# Mutating a minibinder against a putative ABC transporter ATP-binding protein

An arginine on one strand of the target meets the starting minibinder in two ways: its backbone pairs with a binder strand, and its side chain forms salt bridges with a binder helix. The target is a putative ABC transporter ATP-binding protein from Actinomycetes, possibly a single domain of it. All structures and binding effects here are computed, not measured.

Target sequence: MHTPELLILDEPTSGLDPLVQQTFLDLVAEAADNGQTVFMSSHIMDEVEAVADRVGILRDGALVALDTVADLRAAAIRHIEIAFAHPVTIEEFRSVPGLVDPQLDATGSILRAGLTGSPDAVVKAAARHTVSSLTTSEPHLDEIFHSHYAAAEAAPQPAA

Starting binder: GYILPPELKKGKQMLFMSDDEKAIRRLAKYFPKNKYMIFEDKYGNWILQVLEKDADKVIKILQ

Co-folded model of the target and the binder:
């Protein structure tokens, strides 16, 4: 006699109220204790990032990209935010190597940009001012996938 | 925390991603049910997780 296998293939708790989520999680835990295979996650990408080697991206049923996770991370645009004690001029940052789409907030005191490569040039440009804080963050793998997929799908289409 | 099928834990893994759920579910039919996982990320993209060794044959079909 074969033990029934329960396989949950979607993010099953997305959009559910907390009581329904709790009941579902209890059911999933019981199934797992019985040796059934169960999938459940609302934040799966951090764990997948640790074990996946390659990514294939599909569009219209065709494989349009095939990359390693390592190559995707190496090409990834990081996020950088620099807060200044006083307002600065965006023109000081438009030509800084490595910055992508630099913008100031409404106060003129917070610079936000994408960052490729070394932060050295932006640090040196920012050092002309009093810096209150500097934060960099790595995009998670799902952010990297999203950016890569959007670029492949929405390839620039200049007017014909 | 997510729970993988035990067979999926036996090797290096590969992901297939699409914004089209039906395309991902059609692709999953090339794999035994106990050797894949499908999930949706926070951007609404659908992801098929499989063993890399099982994916090589399918990559050739897709190319």
């Amino acid at each position: 006699m074969h033990t029934p296998e329960l396989l949950i293939l979607d993010e099953p708790t997305s959009g559910l109220d907390p009581l329904v989520q709790q009941t579902f999680l209890d059911l999933v835990a019981e199934a797992a204790d019985n040796g059934q295979t169960v999938f459940m996650s609302s934040h799966i990408m951090d764990e997948v990032e640790a074990v996946a080697d390659r990514v294939g991206i599909l569009r219209d049923g065709a494989l349009v990209a095939l990359d390693t996770v390592a190559d995707l991370r190496a090409a990834a645009i990081r996020h950088i935010e620099i807060a200044f004690a006083h307002p600065v001029t965006i023109e000081e940052f438009r030509s800084v190597p490595g910055l992508v789409d630099p913008q100031l907030d409404a106060t003129g005191s917070i610079l936000r940009a994408g960052l490729t490569g070394s932060p050295d040039a932006v640090v040196k440009a920012a050092a002309r001012h009093t810096v209150s804080s500097l934060t960099t963050s790595e995009p998670h793998l799902d952010e990297i996938f999203h950016s890569h997929y959007a670029a492949a799908e929405a390839a620039p289409q200049p007017a014909a | 925390g997510y729970i993988l099928p035990p067979e999926l834990k036996k090797g290096k893994q590969m992901l297939f991603m699409s914004d089209d759920e039906k395309a991902i579910r059609r692709l999953a039919k090339y794999f035994p049910k106990n050797k894949y996982m499908i999930f949706e990320d926070k951007y609404g993209n659908w992801i098929l997780q499989v063993l890399e060794k099982d994916a090589d044959k399918v990559i050739k079909i897709l190319q």

Binder strand 1 hydrogen-bonds to the backbone of target Asp53, Arg54, Gly56 and Leu58. Other binder residues rest on the target helices around Val48 and Phe145. Each trial mutates the incumbent, the best binder so far, and its mutations carry forward only if the variant replaces it.

## Met14 to Ile, Phe39 to Tyr

Binder Met14, on strand 1, lies against target Arg54, and Phe39, on strand 2, against target Met45 and Val48. For this variant, predicted affinity rises, and it becomes the incumbent.

Ile14 keeps the same partner. Tyr39 meets target Val38, Met40, Ile44 and Val48, while binder Ile38 gains a backbone hydrogen bond to target Val38. This second strand pairing may explain the gain, though neither mutation is isolated.

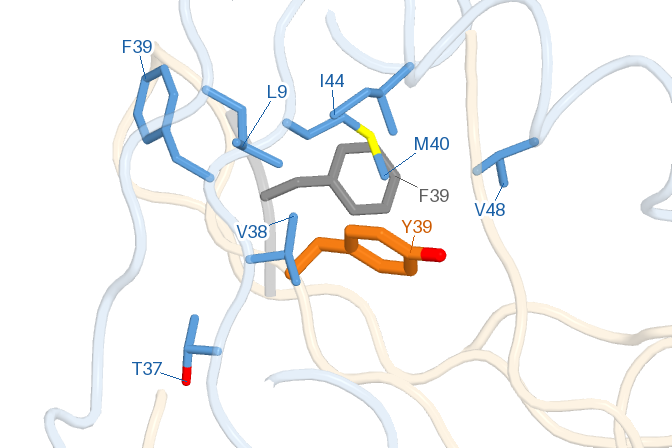
Phe39 to Tyr, with the old side chain gray, the new one orange, and target residues including Val38, Met40, Ile44 and Val48 blue. These views use one predicted model apiece and draw its polar contacts as dashes; a bond that most other predictions lack is treated as absent in the text.

## Ile14 to Met, Met17 to Lys, Glu21 to Arg

On strand 1, Ile14 touches target Arg54 and Met17 sits against target Val55 and Phe145. Glu21, in helix 2, has no lasting contact. The modelled interface is likely far worse than the incumbent's.

The binder shifts, and Arg21 bonds to the backbone of target Gly35. Lys17 keeps the strand pairing but brings a charge beside target Ile57 and Phe145, a plausible penalty on so hydrophobic a surface.

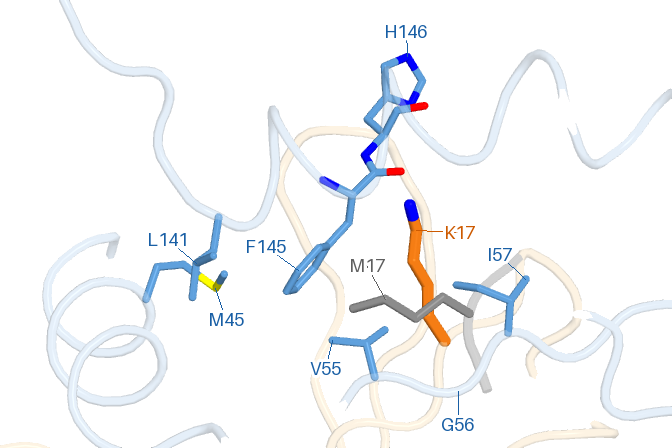
Met17 to Lys, with target Val55, Ile57, Leu141 and Phe145.

## Ile38 to Leu, Glu40 to Arg, Ile47 to Thr, Glu52 to Asp

On strand 2, Ile38 pairs with the backbone of target Val38, and Glu40 with target Val38 and Met40. Ile47, on strand 3, touches target Met40, and Glu52, in helix 3, salt-bridges target Arg54. On this prediction, the mutations would strengthen binding, and all four carry forward.

In a shifted pose, Arg40 lies along target Thr37 and Phe39, and Asp52 keeps the salt bridge. Leu38 and Thr47 make little or no contact. The new packing may help, but the credit cannot be divided.

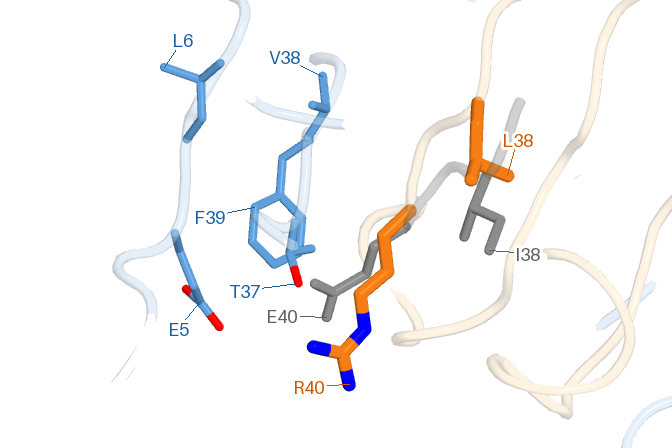
Glu40 to Arg and Ile38 to Leu, with target Thr37, Val38 and Phe39.

## Gly1 to Ser, Tyr2 to Leu

In the N-terminal loop, Gly1 grazes target Glu11 and Glu47, while Tyr2 covers target Met40, Ile44, Glu47 and Val48. Predicted affinity stays about level, so the incumbent remains.

Ser1 makes a backbone hydrogen bond to target Thr13, and Leu2 keeps the tyrosine's partners except Met40. An aliphatic side chain seems able to do much of the ring's work.

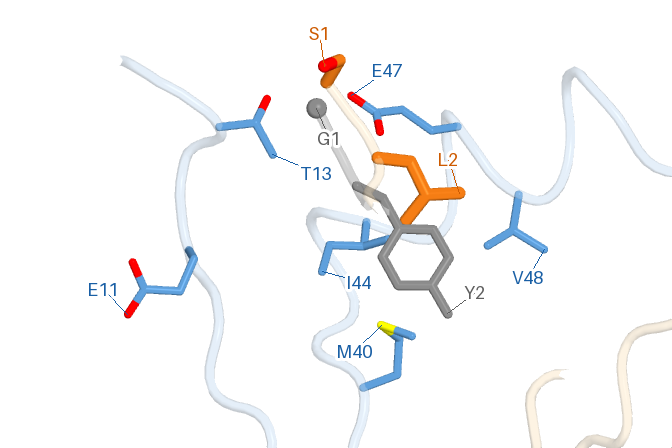
Tyr2 to Leu and Gly1 to Ser, with target Thr13, Ile44, Glu47 and Val48.

## Gln13 to Glu, Gln63 to Asn

Gln13, on strand 1, pairs with the backbone of target Val51 and Asp53, and the terminal Gln63 touches target Leu63. The computed interface is likely worse than the incumbent's.

The pose moves. Glu13 keeps the backbone bonds, while the shorter Asn63 hardly reaches its partner. That looser contact, or the added negative charge near target Asp53, could be responsible.

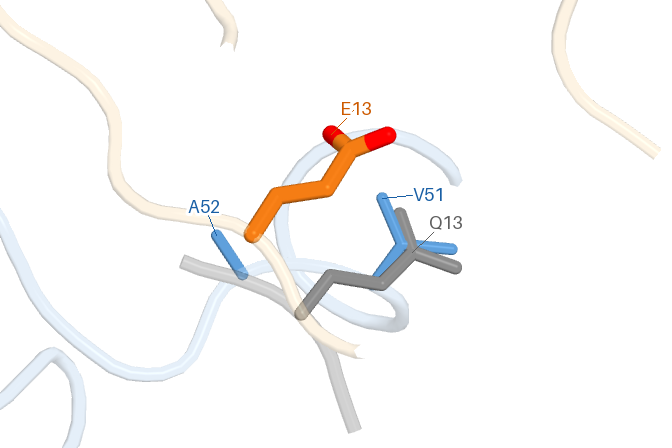
Gln13 to Glu, with target Val51 and Ala52.

## Phe16 to Asn, Met17 to Val, Ile59 to Trp

On strand 1, Phe16 covers target Gly56 and Leu63, and Met17 reaches target Val55, Leu141 and Phe145. Ile59, in helix 3, touches target Leu66. On this prediction, binding would be far weaker.

No reliable pose emerges, so new contacts are unknown. Shrinking two hydrophobic side chains probably strips packing from the paired strand, and tryptophan may crowd the helix.

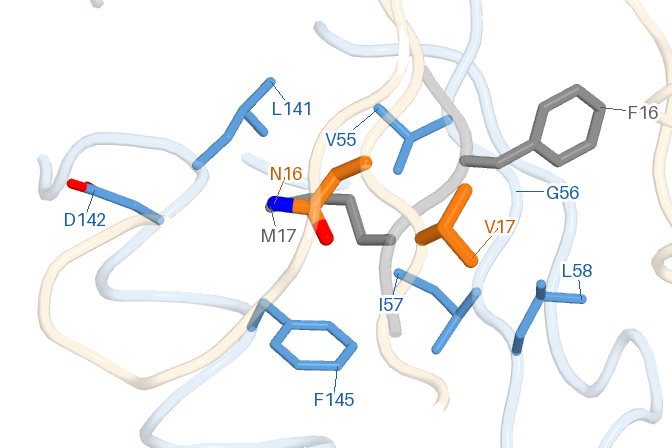
Met17 to Val and Phe16 to Asn, laid onto the incumbent's pose, with target Val55, Gly56, Leu141 and Phe145.

## Asp19 to Ser, Trp46 to Asn

Loop residue Asp19 bonds to the backbone of target Ala151, while Trp46, on strand 3, has no consistent target partner. For this variant, predicted affinity falls.

Ser19 bonds to target Tyr149 instead, and Asn46 stays out of contact. Elsewhere, binder Tyr2 loses target Met40 and Ile44, but other contacts form, leaving no clear explanation.

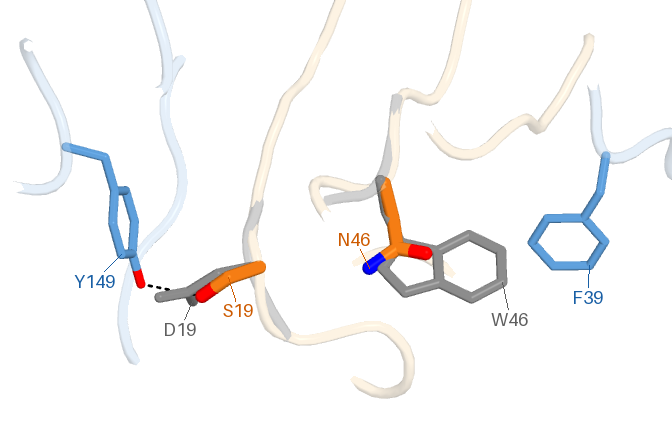
Asp19 to Ser and Trp46 to Asn, with the incumbent laid onto the new pose, beside target Phe39 and Tyr149.

## Asp41 to Ser, Tyr43 to Gln, Gln49 to Val

Asp41, on strand 2, sits against the like-charged target Asp142. Loop residue Tyr43 lies across target Asp142, Glu143 and His146, and Gln49, on strand 3, brushes target Val48 and Val51. The modelled interface is likely worse than the incumbent's.

The binder repositions. Ser41 hydrogen-bonds to target Asp142, but Gln43 only grazes it and Val49 has no stable partner. Losing the aromatic packing may outweigh any relief of charge repulsion.

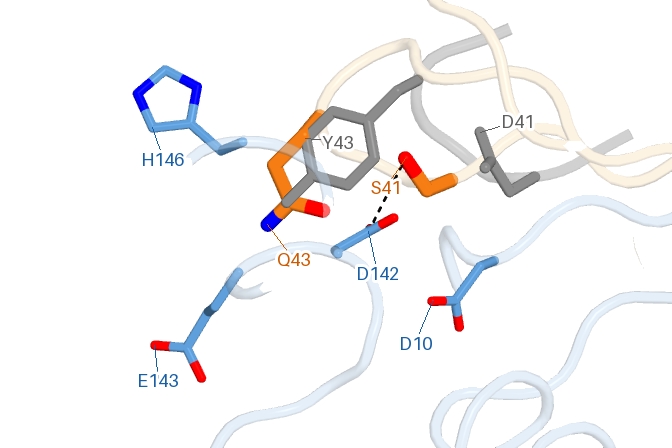
Asp41 to Ser and Tyr43 to Gln, with target Asp142, Glu143 and His146.

## Leu15 to Tyr, Tyr39 to Met

Leu15, in the middle of strand 1, fits against target Val48 and Ala52. Tyr39, on strand 2, now rests on target Val38 and Met40. On this prediction, the pair would weaken binding greatly.

Tyr15 keeps its backbone bonds and adds target Val55 and Leu141, while Met39 retains only target Met40. Extra contact need not help: a bulky ring with a hydroxyl may suit this nonpolar patch poorly, and losing the ring at position 39 may also cost.

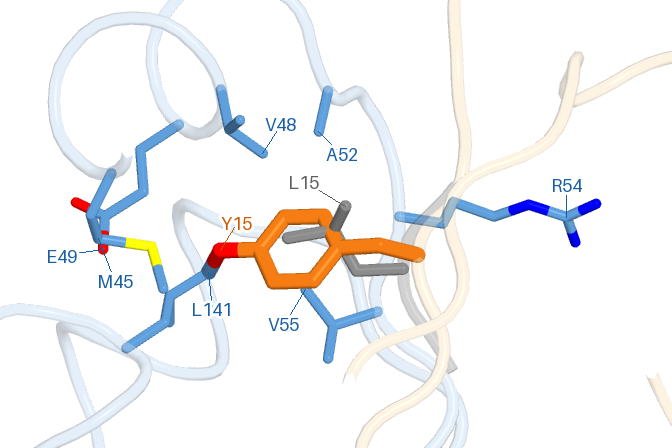
Leu15 to Tyr, with target Val48, Ala52, Val55 and Leu141.

## Gln13 to Tyr, Leu38 to Trp, Lys42 to Met

Gln13 pairs with target Val51 and Asp53. Leu38 skims target Val38, and loop residue Lys42 skims target Ser42 and Asp142. Predicted affinity falls sharply relative to the incumbent.

Tyr13 leans on target Val51 and Ala52 but loses the backbone bond to Val51. Trp38 reaches target Ala32, and Met42 meets target Ser42. These modest contact changes do not explain so large a drop.

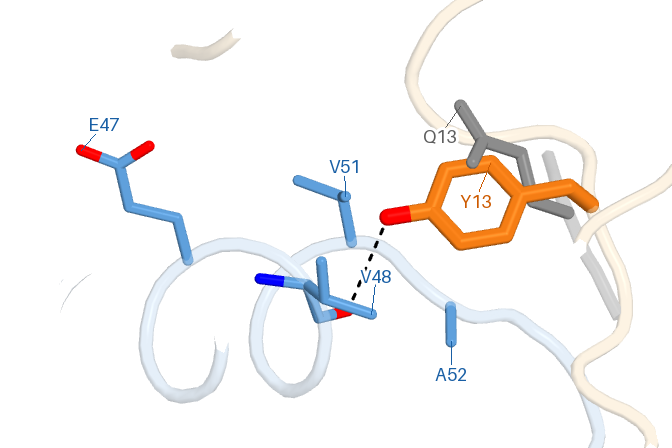
Gln13 to Tyr, with target Glu47, Val48, Val51 and Ala52.

## Tyr39 to Phe, Arg40 to Glu

Both mutations restore starting residues on strand 2, where Tyr39 touches target Val38 and Met40, and Arg40 lies along target Thr37 and Phe39. The computed interface is likely equal to that of the incumbent, which stays.

Phe39 returns to target Met45 and Val48, while Glu40 makes only glancing contact. The ring's alternative hydrophobic seat may offset what is lost along the strand.

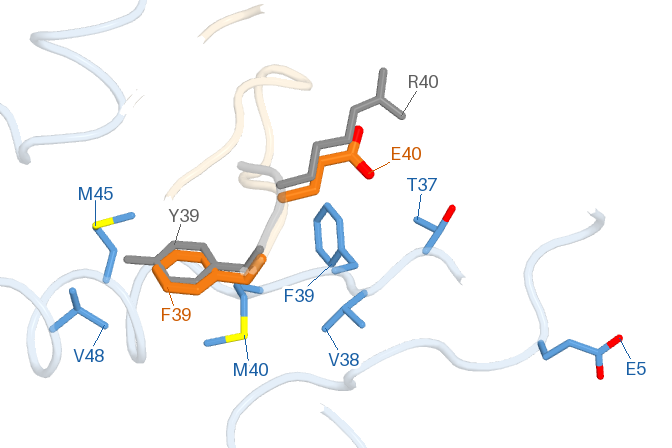
Tyr39 to Phe and Arg40 to Glu, with target Thr37, Val38, Phe39, Met45 and Val48.

## Leu15 to Phe, Phe16 to His, Asp19 to Pro, Asp52 to Glu

Leu15 contacts target Val48 and Ala52, and Phe16 contacts target Gly56 and Leu63. Asp19 bonds to target Ala151, and Asp52 salt-bridges target Arg54. On this prediction, binding would be much weaker.

The variant cannot be placed with confidence. Added bulk and polarity on strand 1, with a rigid proline just beyond, may disturb the pairing. Glu52 is a less likely cause, since it forms the salt bridge in earlier designs.

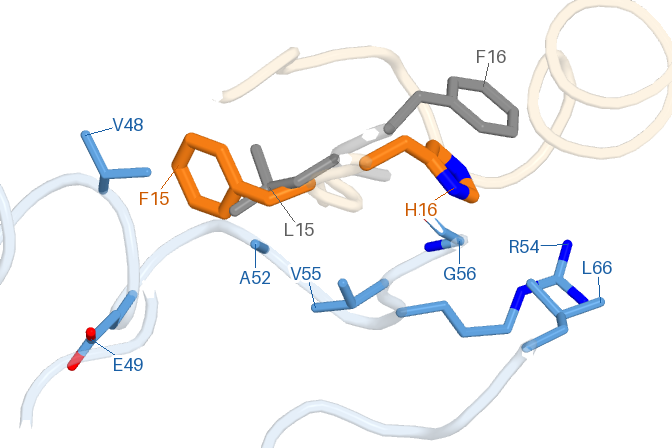
Leu15 to Phe and Phe16 to His, laid onto the incumbent's pose, with target Val48, Ala52, Val55 and Gly56.

## Tyr2 to Arg, Asp52 to Trp

Tyr2 covers the patch around target Ile44 and Val48, and Asp52 balances the charge of target Arg54. For this variant, predicted affinity falls steeply.

The pose changes, and Arg2 leaves the patch for a backbone hydrogen bond to target Thr13. Trp52 lies against target Arg54 but cannot form a salt bridge. Both losses plausibly contribute.

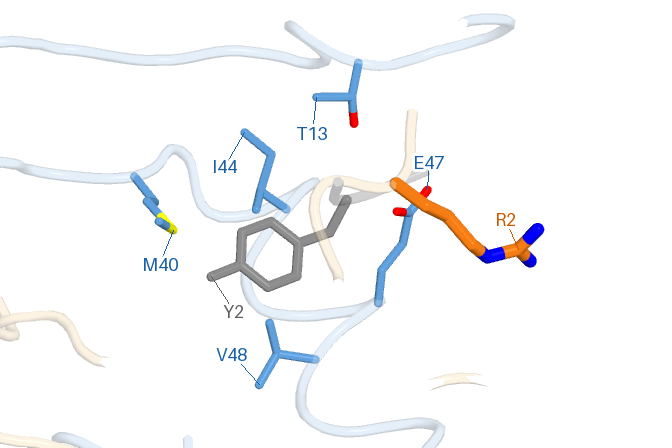
Tyr2 to Arg, with target Thr13, Met40, Ile44 and Val48.

## Gln49 to Asn, Asp52 to Ile, Ile59 to Val

Gln49 brushes target Val48 and Val51. In helix 3, Asp52 salt-bridges target Arg54 and Ile59 touches target Leu66. The modelled interface is likely far worse than the incumbent's.

With the binder displaced, Asn49 stays marginal, Ile52 touches target Asp53 and Arg54 without a charge, and Val59 scarcely reaches target Leu63 and Leu66. A large drop again accompanies loss of the acid, suggesting that the salt bridge matters.

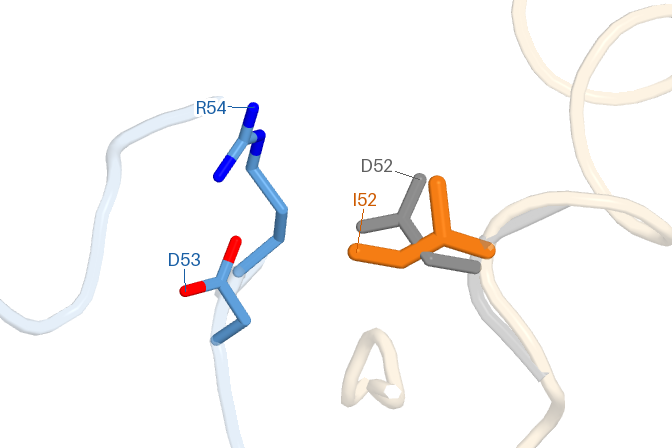
Asp52 to Ile, with the incumbent laid onto the new pose, beside target Asp53 and Arg54.

## Tyr2 to Phe, Ile3 to Asn, Val50 to Ile

Tyr2 covers target Met40, Ile44, Glu47 and Val48, and its neighbor Ile3 touches target Thr13 and Leu25. Val50, on strand 3, has no regular target contact. On this prediction, binding would be stronger, and the variant becomes the incumbent.

Phe2 stays on target Ile44, Glu47 and Val48, while neither Asn3 nor Ile50 holds a contact. The benefit may be indirect: binder Lys12 gains a salt bridge to target Asp53, binder Phe16 reaches target Leu58, and binder Arg25 bonds to target Thr37.

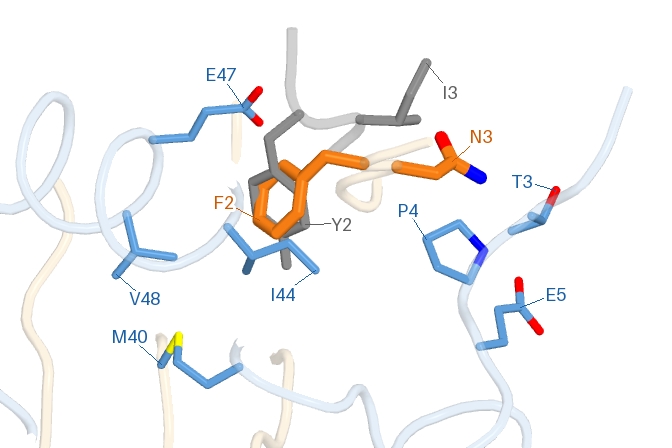
Tyr2 to Phe and Ile3 to Asn, with target Met40, Ile44, Glu47 and Val48.

## Arg25 to Leu, Lys33 to Leu, Asp41 to Thr

Arg25, in helix 2, bonds to target Thr37, and loop residue Lys33 grazes target Asn34. Asp41 sits against target Met40 and Asp142. Predicted affinity falls far below the incumbent's.

There is no dependable pose to inspect. Leucine cannot replace the arginine's hydrogen bond, and removing three charges may also unsettle the binder, but the cause is uncertain.

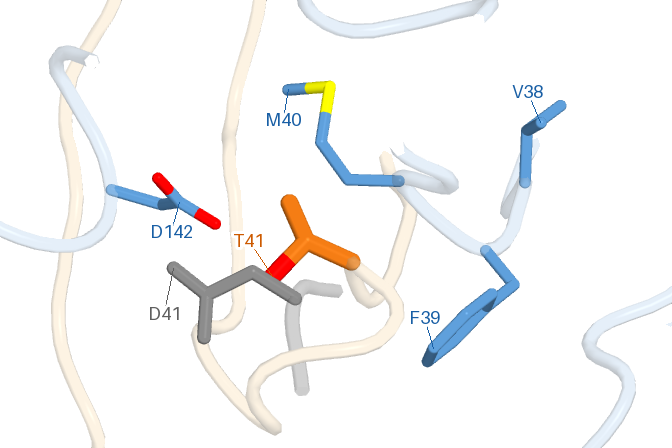
Asp41 to Thr, laid onto the incumbent's pose, with target Met40 and Asp142.

## Thr47 to Val, Leu62 to Met

Thr47, on strand 3, now touches target Met40, and Leu62, in helix 3, touches target Leu58. The computed interface is likely much worse than the incumbent's.

Val47 loses its contact, while Met62 extends to target Gly61 and Ala62. The pose shifts, and binder Lys12 loses its salt bridge to target Asp53. That rearrangement may be why two mild substitutions cost so much.

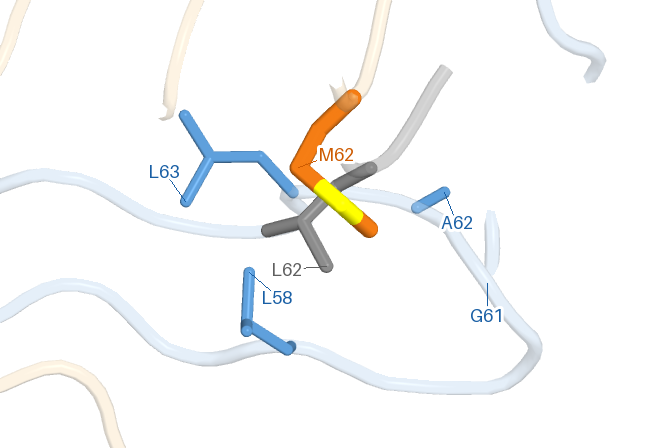
Leu62 to Met, with target Leu58, Gly61, Ala62 and Leu63.

## The resulting design and what the target favors

Best design overall: GFNLPPELKKGKQILFMSDDEKAIRRLAKYFPKNKYMLYRDKYGNWTLQILDKDADKVIKILQ

It carries Tyr2 to Phe, Ile3 to Asn, Met14 to Ile, Ile38 to Leu, Phe39 to Tyr, Glu40 to Arg, Ile47 to Thr, Val50 to Ile and Glu52 to Asp. Its pose is confident, and its predicted binding is far better than the starting design's.

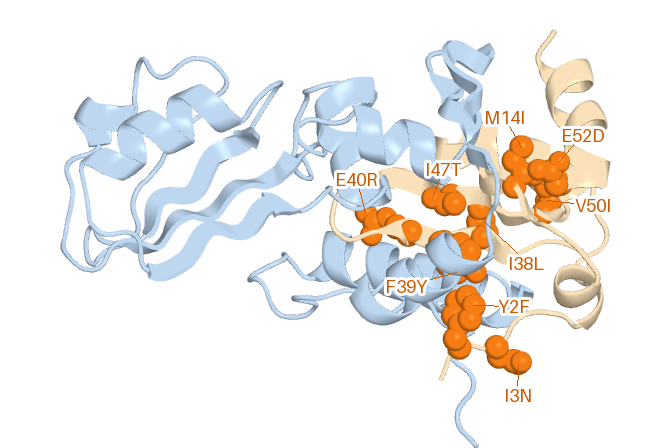
The final complex, with the target pale blue, the binder pale orange and side chains that differ from the start as orange spheres.

Because every trial combines mutations, preferences at single positions are inferences. The predictions favor backbone pairing at two places: binder residues 13 to 17 along target Asp53 to Leu58, and binder residues 38 to 40 along target Val38 to Met40. They favor hydrophobic side chains on the first binder strand, with Leu15 against target Val48 and Ala52, Phe16 against target Leu58 and Leu63, and Met17 against target Val55 and Phe145.

Around this core, they favor a hydrophobic residue at binder position 2, aromatic rings at 39 and 43, and an acid at 52 facing target Arg54, with binder Lys12 and Arg25 as polar support. They disfavor variants that put charge at 2 or 17, a ring at 15, a polar side chain at 16, or a hydrophobic residue in place of the acid at 52.